# Designing a minibinder against a PIN domain-containing protein

The target is a PIN domain-containing protein from Cyanophyceae.

Target sequence: MTAEPRVVLDACVLIPQYLRDTLLSIAWRGLYSPYWSKLILEETTRNLINRYNITSIKALNPVETMKAAFPEAMIEVPSGLIELMTNDLKDRHVLATAVMAKANLILTNNLPDFSLSALEIWGIKAQSPDTFLSHLFDEYPEEIKFSLNRQVEKYKNPQKSLAELLEFLDKKANLSNFCQKITKIL

Starting binder: MREEEEREALEAVIAQLDKIFEKILKRREEAAKKGEKPSPFSEGLFTDDDWEALEDAVERLEAIVSSDGLSPRTRPLVRSILRLIRRILGLRR

Co-folded model of the target and the binder:
């Protein structure tokens, strides 16, 4: 009976590969509905090019795969709405995306840029990936375990164990609470 | 072409919304210059003309949906804009 959350994914949670894979694998299983905008995906692409020295070759850009996998996730945002948002200037486009998507939640590692006062009038919350995934695990522990196992099964070159994925998520993606919860039930 | 006519009508509504948003932003800025701190998005930032334009925009979008149906390409944006306008109209109670 409970509708799945409608979640806008900020660029910062899409840039790290294994965090992105975890979030999108869980979305693929229907545990939440992801949303983004052209501006969010452009910011993601710029960071992948600048931080990781990848080319903008279409085959190496995960953004094209994301758009294909989640065609309903793309939200168009009126430019005038962006200017009306009252959170941190550089992230107003993310909040405006959430308003247009009628999202419950913005997922971000930049929580201070999404002040409570700016979000509250829209009924939107911001959470870290660690908090969000921890809450989702508390609600759907078996579905999360299944999703993580399916995620690791897809890594073939090189293969990865669930323990190796969790170590990366804990140490490199700041998902310590989430990973502790999963490790307790292994 | 029907799809082209739908897109043109939608773009006209978006342009009208952006004009209203520009006026609201200016009113918010003028209030701040006077030392006032109104809620950043509240009923008091809209004039009667703004409310009428928003109601007309809803009617225009609803007519597109009712009489001709929406192409799958434009449906998500029309629904998002209707939700936004209806939320704004709800500020009046």
């Amino acid at each position: 009976m409970t509708a799945e959350p409608r979640v806008v994914l900020d660029a910062c949670v899409l840039i790290p590969q294994y965090l992105r894979d975890t979030l999108l694998s869980i979305a693929w299983r229907g545990l939440y509905s992801p949303y983004w905008s052209k501006l969010i995906l452009e910011e993601t692409t710029r960071n992948l090019i600048n931080r990781y020295n990848i080319t903008s070759i279409k085959a190496l850009n995960p953004v094209e795969t994301m758009k294909a996998a989640f065609p309903e996730a793309m939200i168009e945002v009126p430019s005038g709405l962006i200017e009306l948002m009252t959170n941190d200037l550089k992230d107003r486009h993310v909040l405006a995306t959430a308003v247009m998507a009628k999202a419950n939640l913005i997922l971000t590692n930049n929580l201070p840029d999404f002040s409570l006062s700016a979000l509250e009038i829209w009924g939107i919350k911001a959470q870290s990936p660690d908090t969000f995934l921890s809450h989702l695990f508390d609600e759907y522990p078996e579905e999360i375990k299944f999703s993580l196992n399916r995620q690791v099964e897809k890594y073939k070159n090189p293969q990865k164990s669930l323990a190796e994925l969790l170590e990366f998520l804990d140490k490199k993606a700041n998902l310590s609470n989430f990973c502790q919860k999963i490790t307790k039930i292994l | 072409m029907r799809e082209e006519e739908e897109r043109e009508a939608l773009e006209a509504v978006i342009a009208q919304l952006d004009k209203i948003f520009e006026k609201i932003l200016k009113r918010r800025e003028e209030a701040a210059k006077k030392g006032e701190k109104p809620s950043p998005f509240s009923e008091g930032l809209f004039t009667d003309d703004d409310w009428e334009a928003l109601e007309d925009a809803v009617e225009r979008l609803e007519a597109i949906v009712s009489s001709d149906g929406l192409s799958p390409r434009t449906r998500p944006l029309v629904r998002s804009i209707l939700r936004l306008i209806r939320r704004i109209l709800g500020l009046r109670r």

All structures and binding effects here are computed estimates that await experimental confirmation.

## 1. Phe21 to Tyr, Leu84 to His

In the starting binder, our first template, Phe21 on helix 1 rests against target Gly80, Leu81 and Leu84. The binder's own Leu84, on helix 3, meets target Leu81 and Met100. If both mutations are made, binding is likely to be far poorer. The variant cannot be placed reliably, perhaps because polar groups are costly to bury in this hydrophobic patch. The template stays.

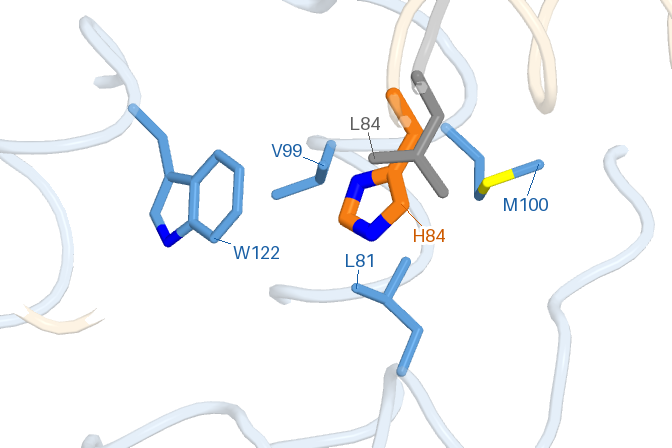
Binder Leu84 (gray) to His (orange), overlaid on the template's pose, with target Leu81, Val99, Met100 and Trp122 in blue. Each close-up shows one of several predicted models, with close polar atoms joined by dashes; the text follows the consensus of the predictions, so the two can differ.

## 2. Ile81 to Leu

Binder Ile81, on helix 3, only grazes target Met100. The leucine variant's engagement with the target likely intensifies, and it becomes the template. Leucine settles against Met100, binder Ser80 gains packing and a backbone hydrogen bond there, and binder Leu84 reaches target Trp122. Moving the side-chain branch outward probably lets the helix seat more snugly.

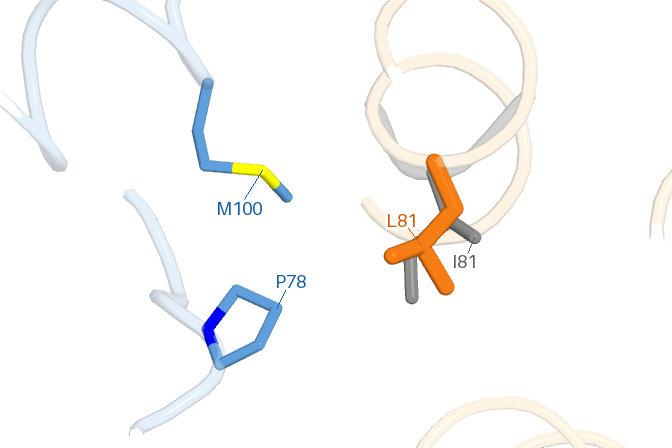
Binder Ile81 to Leu, with target Pro78 and Met100.

## 3. Ile14 to Val

Binder Ile14, on helix 1, brushes target Pro78. If valine is introduced, the predicted verdict for binding is essentially no change, and the template stays. Valine keeps that light touch, though binder Leu84 loses contact with target Trp122. The missing methyl group seems to matter little.

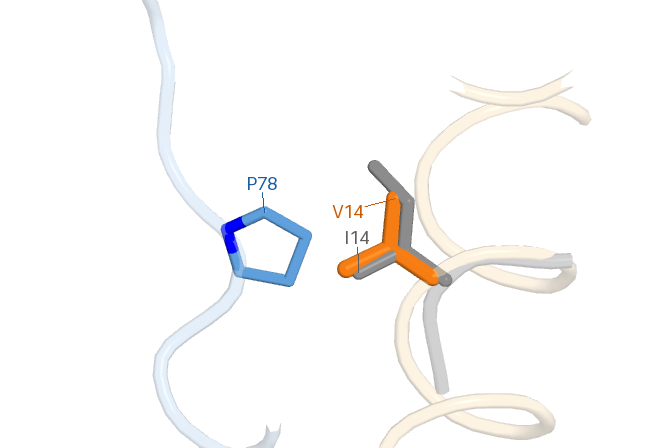
Binder Ile14 to Val, with target Pro78.

## 4. Asp18 to Asn, Gly44 to Ile

Binder Asp18, on helix 1, hydrogen-bonds to the backbone of target Gly80, while loop residue Gly44 has no lasting target contact. With both mutations, predicted binding is much poorer, so the pair is dropped. No dependable complex emerges. Isoleucine may strain a loop that needs glycine's flexibility, but this design cannot separate the two effects.

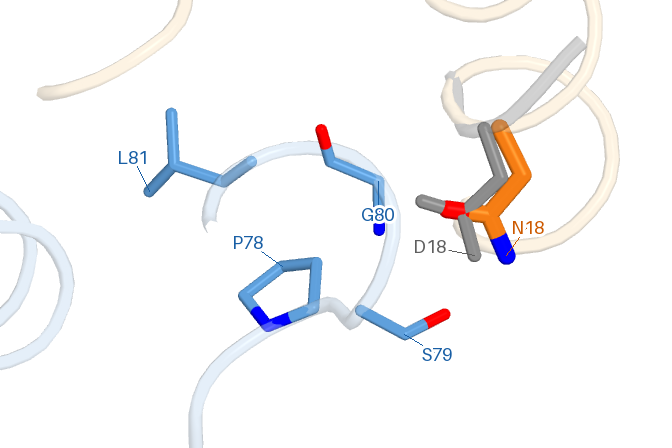
Binder Asp18 to Asn, overlaid on the template's pose, with target Pro78 through Leu81.

## 5. Asp18 to Asn, Asp68 to Pro

Binder Asp18, the partner of target Gly80, now changes alongside Asp68, a loop residue without steady target contact. This variant's engagement likely strengthens, and it becomes the template. Asn18 keeps the hydrogen bond, while binder Arg7 loses its salt bridge to target Glu76, so the contacts do not explain the gain. Proline may stiffen the loop. Since Asn18 is tolerated here, Ile44 looks the likelier culprit in design 4.

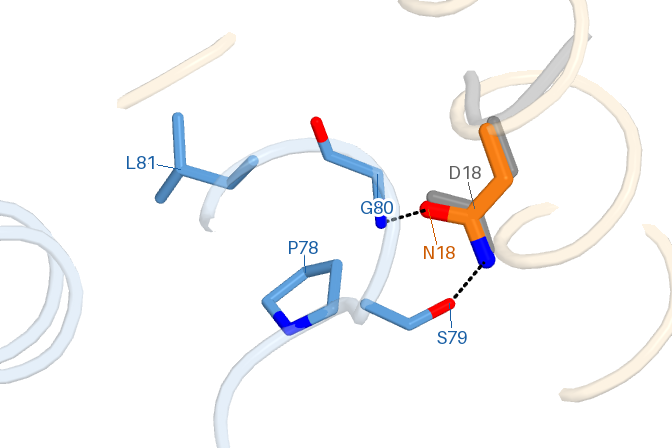
Binder Asp18 to Asn, with target Pro78, Ser79, Gly80 and Leu81.

## 6. Leu25 to Lys, Ser80 to Glu

Binder Leu25, on helix 1, leans on target Leu84, and binder Ser80, on helix 3, hydrogen-bonds to target Met100's backbone. The computed verdict is severe impairment, and neither mutation is kept. The binding mode becomes uncertain. Plausibly, either long, charged side chain fits badly where close packing excludes water.

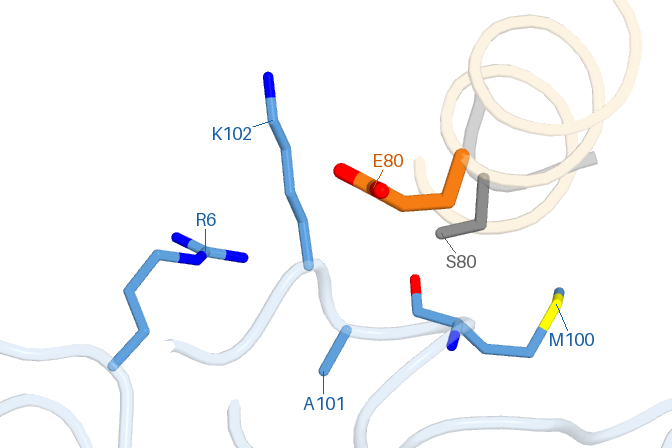
Binder Ser80 to Glu, overlaid on the template's pose, with target Arg6, Met100, Ala101 and Lys102.

## 7. Arg28 to Tyr, Arg87 to Val

Both binder arginines hydrogen-bond to the target backbone: Arg28, on helix 1, at Leu84, and Arg87, on helix 3, at Ile121 and Trp122, also lying against that tryptophan. If both are replaced, binding is likely to be far weaker, so the template stands. Tyr28 merely skims target Thr86, and Val87 hardly reaches Trp122. Losing the backbone hydrogen bonds probably explains the drop.

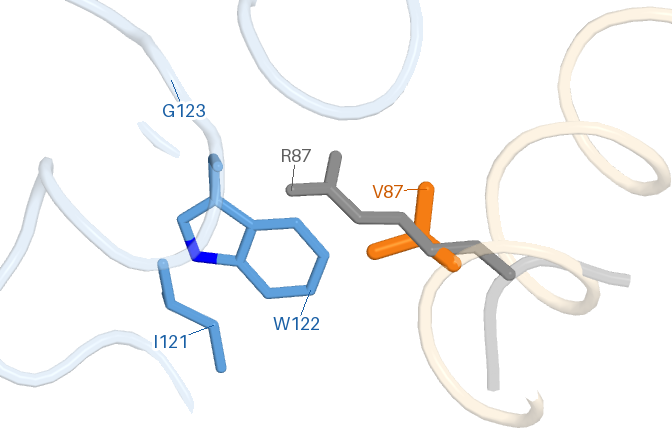
Binder Arg87 to Val, with target Ile121, Trp122 and Gly123.

## 8. Ser80 to Phe

Here binder Ser80, hydrogen-bonded to target Met100's backbone, changes alone. The variant's engagement likely fades sharply, and serine stays. No convincing arrangement is found. Phenylalanine lacks the hydroxyl and is probably too bulky for this close approach.

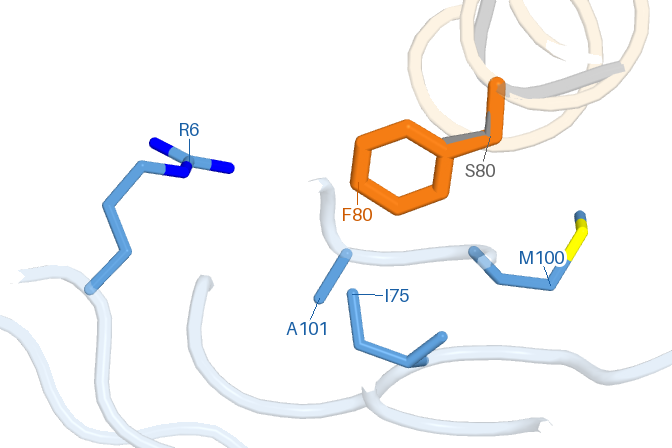
Binder Ser80 to Phe, overlaid on the template's pose, with target Arg6, Ile75, Met100 and Ala101.

## 9. Arg28 to Leu, Ser80 to Val

Binder Arg28 and Ser80 hydrogen-bond to the target backbone at Leu84 and Met100, respectively. With these mutations, the predicted verdict is heavy impairment, leaving the template unchanged. The binder's placement is unresolved, possibly because neither hydrocarbon side chain can donate a hydrogen bond.

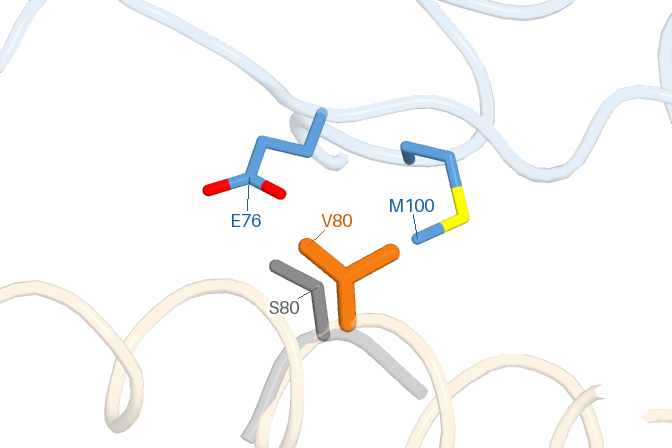
Binder Ser80 to Val, overlaid on the template's pose, with target Glu76 and Met100.

## 10. Asn18 to Gln, Phe21 to Gln

Binder Asn18 hydrogen-bonds to target Gly80, and binder Phe21 covers target Gly80, Leu81 and Leu84. If both become glutamine, binding is expected to be much poorer, and neither is retained. There is no trustworthy complex to inspect. Losing the aromatic ring is a plausible cause, though the longer amide at position 18 may contribute.

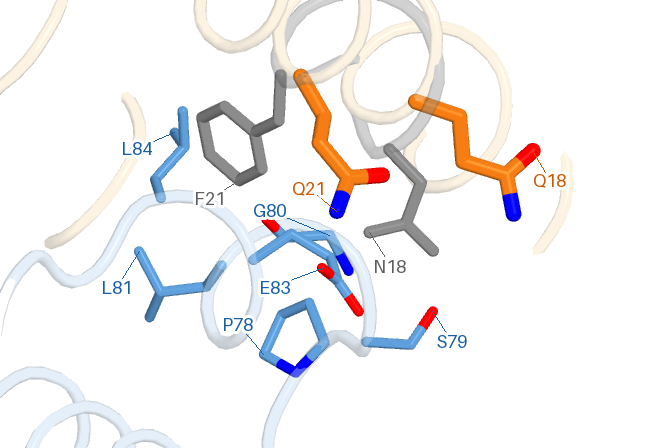
Binder Phe21 to Gln and Asn18 to Gln, overlaid on the template's pose, with target Pro78 through Leu81, Glu83 and Leu84.

## 11. Arg28 to Tyr, Val65 to Leu

Binder Arg28 holds the backbone of target Leu84, whereas Val65, on binder helix 2, makes no persistent target contact. Modelled engagement falls steeply, so the template stays. The binder adopts a different pose, with Tyr28 against target Pro78, Leu81 and Met100. These contacts apparently cannot replace the original arrangement, though Leu65 might also disturb the binder's fold.

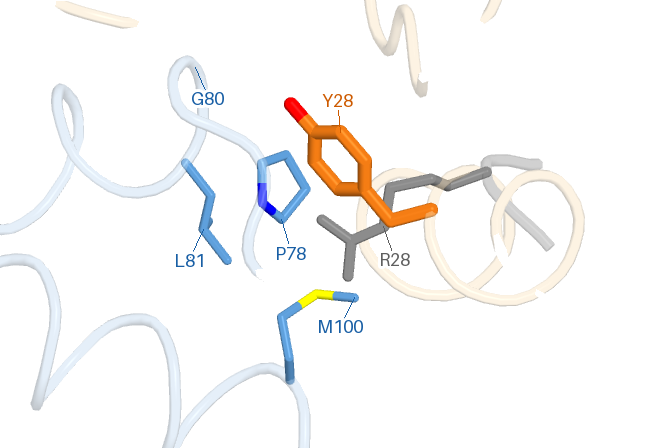
Binder Arg28 to Tyr, with the template overlaid on the variant's pose beside target Pro78, Gly80, Leu81 and Met100.

## 12. Arg28 to Ser, Phe41 to Leu

Binder Arg28 and loop residue Phe41 both contact target Leu84, and Phe41 also meets target Trp122. The computed verdict is major impairment, and the pair is discarded. No reliable pose results. Serine is probably too short for arginine's hydrogen bond, and leucine may cover less surface than the ring.

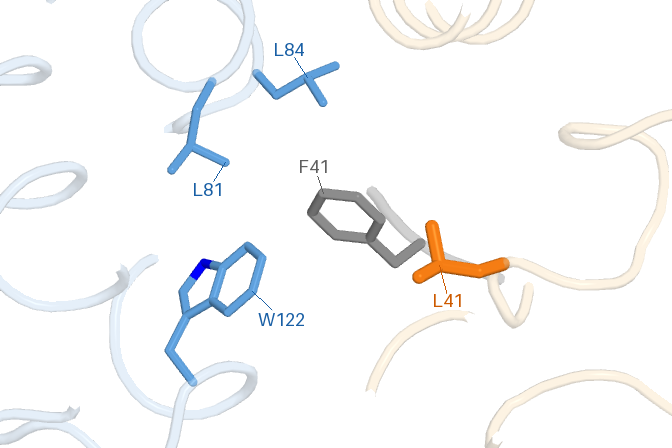
Binder Phe41 to Leu, overlaid on the template's pose, with target Leu81, Leu84 and Trp122.

## 13. Phe41 to Lys, Leu84 to Glu

Binder Phe41 sits against target Leu84 and Trp122, and binder Leu84 against target Leu81. If both mutations are made, binding is likely to be far poorer, so neither carries forward. The complex is poorly defined, presumably because this greasy surface offers little compensation for burying charges.

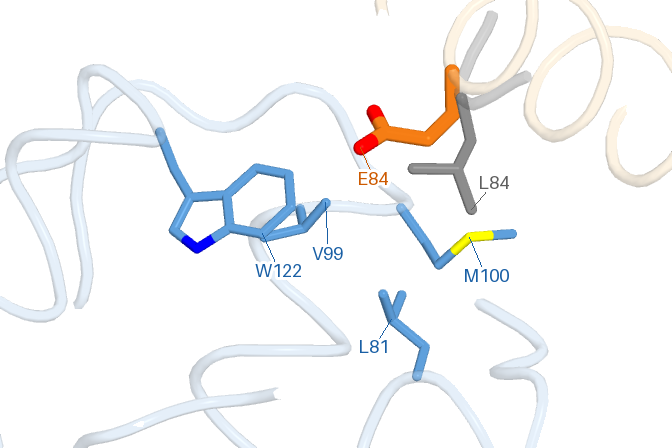
Binder Leu84 to Glu, overlaid on the template's pose, with target Leu81, Val99, Met100 and Trp122.

## 14. Pro76 to Arg, Arg83 to Ser

On binder helix 3, Pro76 has no consistent target contact. Binder Arg83 hydrogen-bonds to target Met100's backbone and touches Lys102, but lies near the target's similarly charged Arg6. This variant's engagement likely intensifies, making it the template. Binder Arg76 hydrogen-bonds to target Pro71's backbone and lies against Glu72, while binder Arg73 gains a salt bridge to target Glu76. Ser83 keeps the Lys102 contact without the hydrogen bond. Added positive charge beside an acidic stretch, reduced repulsion from Arg6, or both could account for the gain.

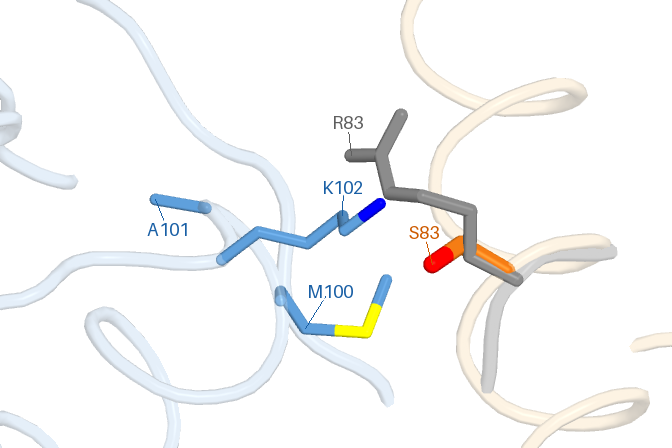
Binder Arg83 to Ser, with target Met100, Ala101 and Lys102.

## 15. Ser80 to Phe

In the updated template, binder Ser80 nestles against target Met100 and hydrogen-bonds to its backbone. If phenylalanine is introduced, the predicted verdict is severe impairment, and serine remains. As in design 8, no credible placement emerges, suggesting there is still no room for a ring.

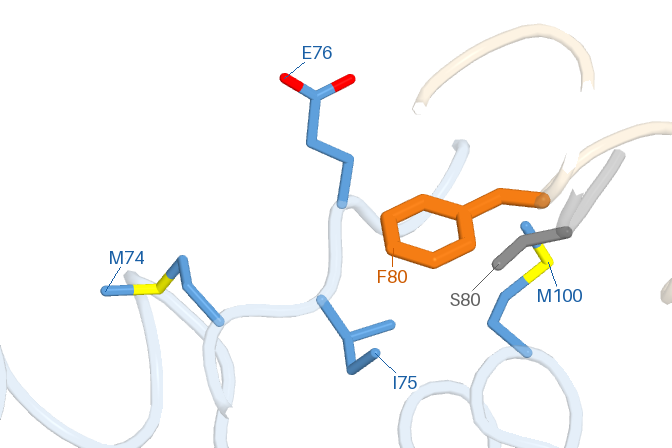
Binder Ser80 to Phe, with target Met74, Ile75, Glu76 and Met100.

## The resulting binder

Design 14 is the best overall, predicted to bind far better than the start. It carries Asp18 to Asn, Asp68 to Pro, Pro76 to Arg, Ile81 to Leu and Arg83 to Ser.

Final binder: MREEEEREALEAVIAQLNKIFEKILKRREEAAKKGEKPSPFSEGLFTDDDWEALEDAVERLEAIVSSPGLSPRTRRLVRSLLSLIRRILGLRR

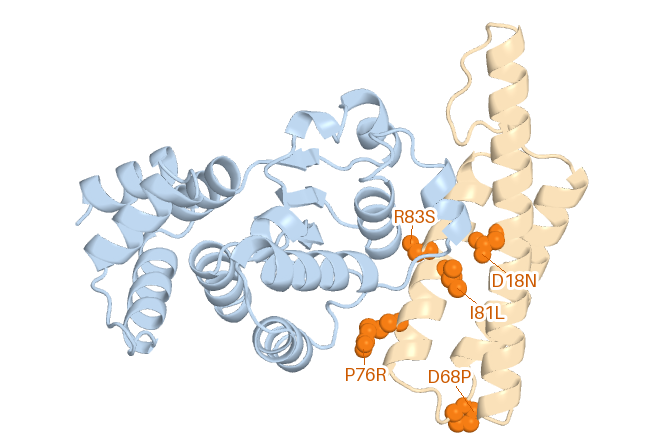
The final complex, with the target pale blue, the binder pale orange and the mutated side chains as orange spheres.

## What this target wants

The predictions favor a hydrophobic center over target Leu81, Leu84, Met100 and Trp122. The binder supplies it through aromatic Phe21 and Phe41 and aliphatic Ile24, Leu25, Leu81 and Leu84. Leucine at binder position 81 is the only gain traced to a single mutation.

Around that center, they favor hydrogen bonds to the target backbone: binder Asn18 to Gly80, Arg28 to Leu84, a small Ser80 to Met100, and Arg87 to Trp122. At the edge, they favor binder Arg73 and Arg76 facing target Glu76 and Glu72, together with neutral Ser83 beside target Lys102.

They most clearly disfavor a bulky ring at binder position 80. Polar or charged residues in the hydrophobic center, replacement of binder Arg28 or Arg87, and isoleucine at binder Gly44 also look best avoided, although that evidence comes only from paired mutations.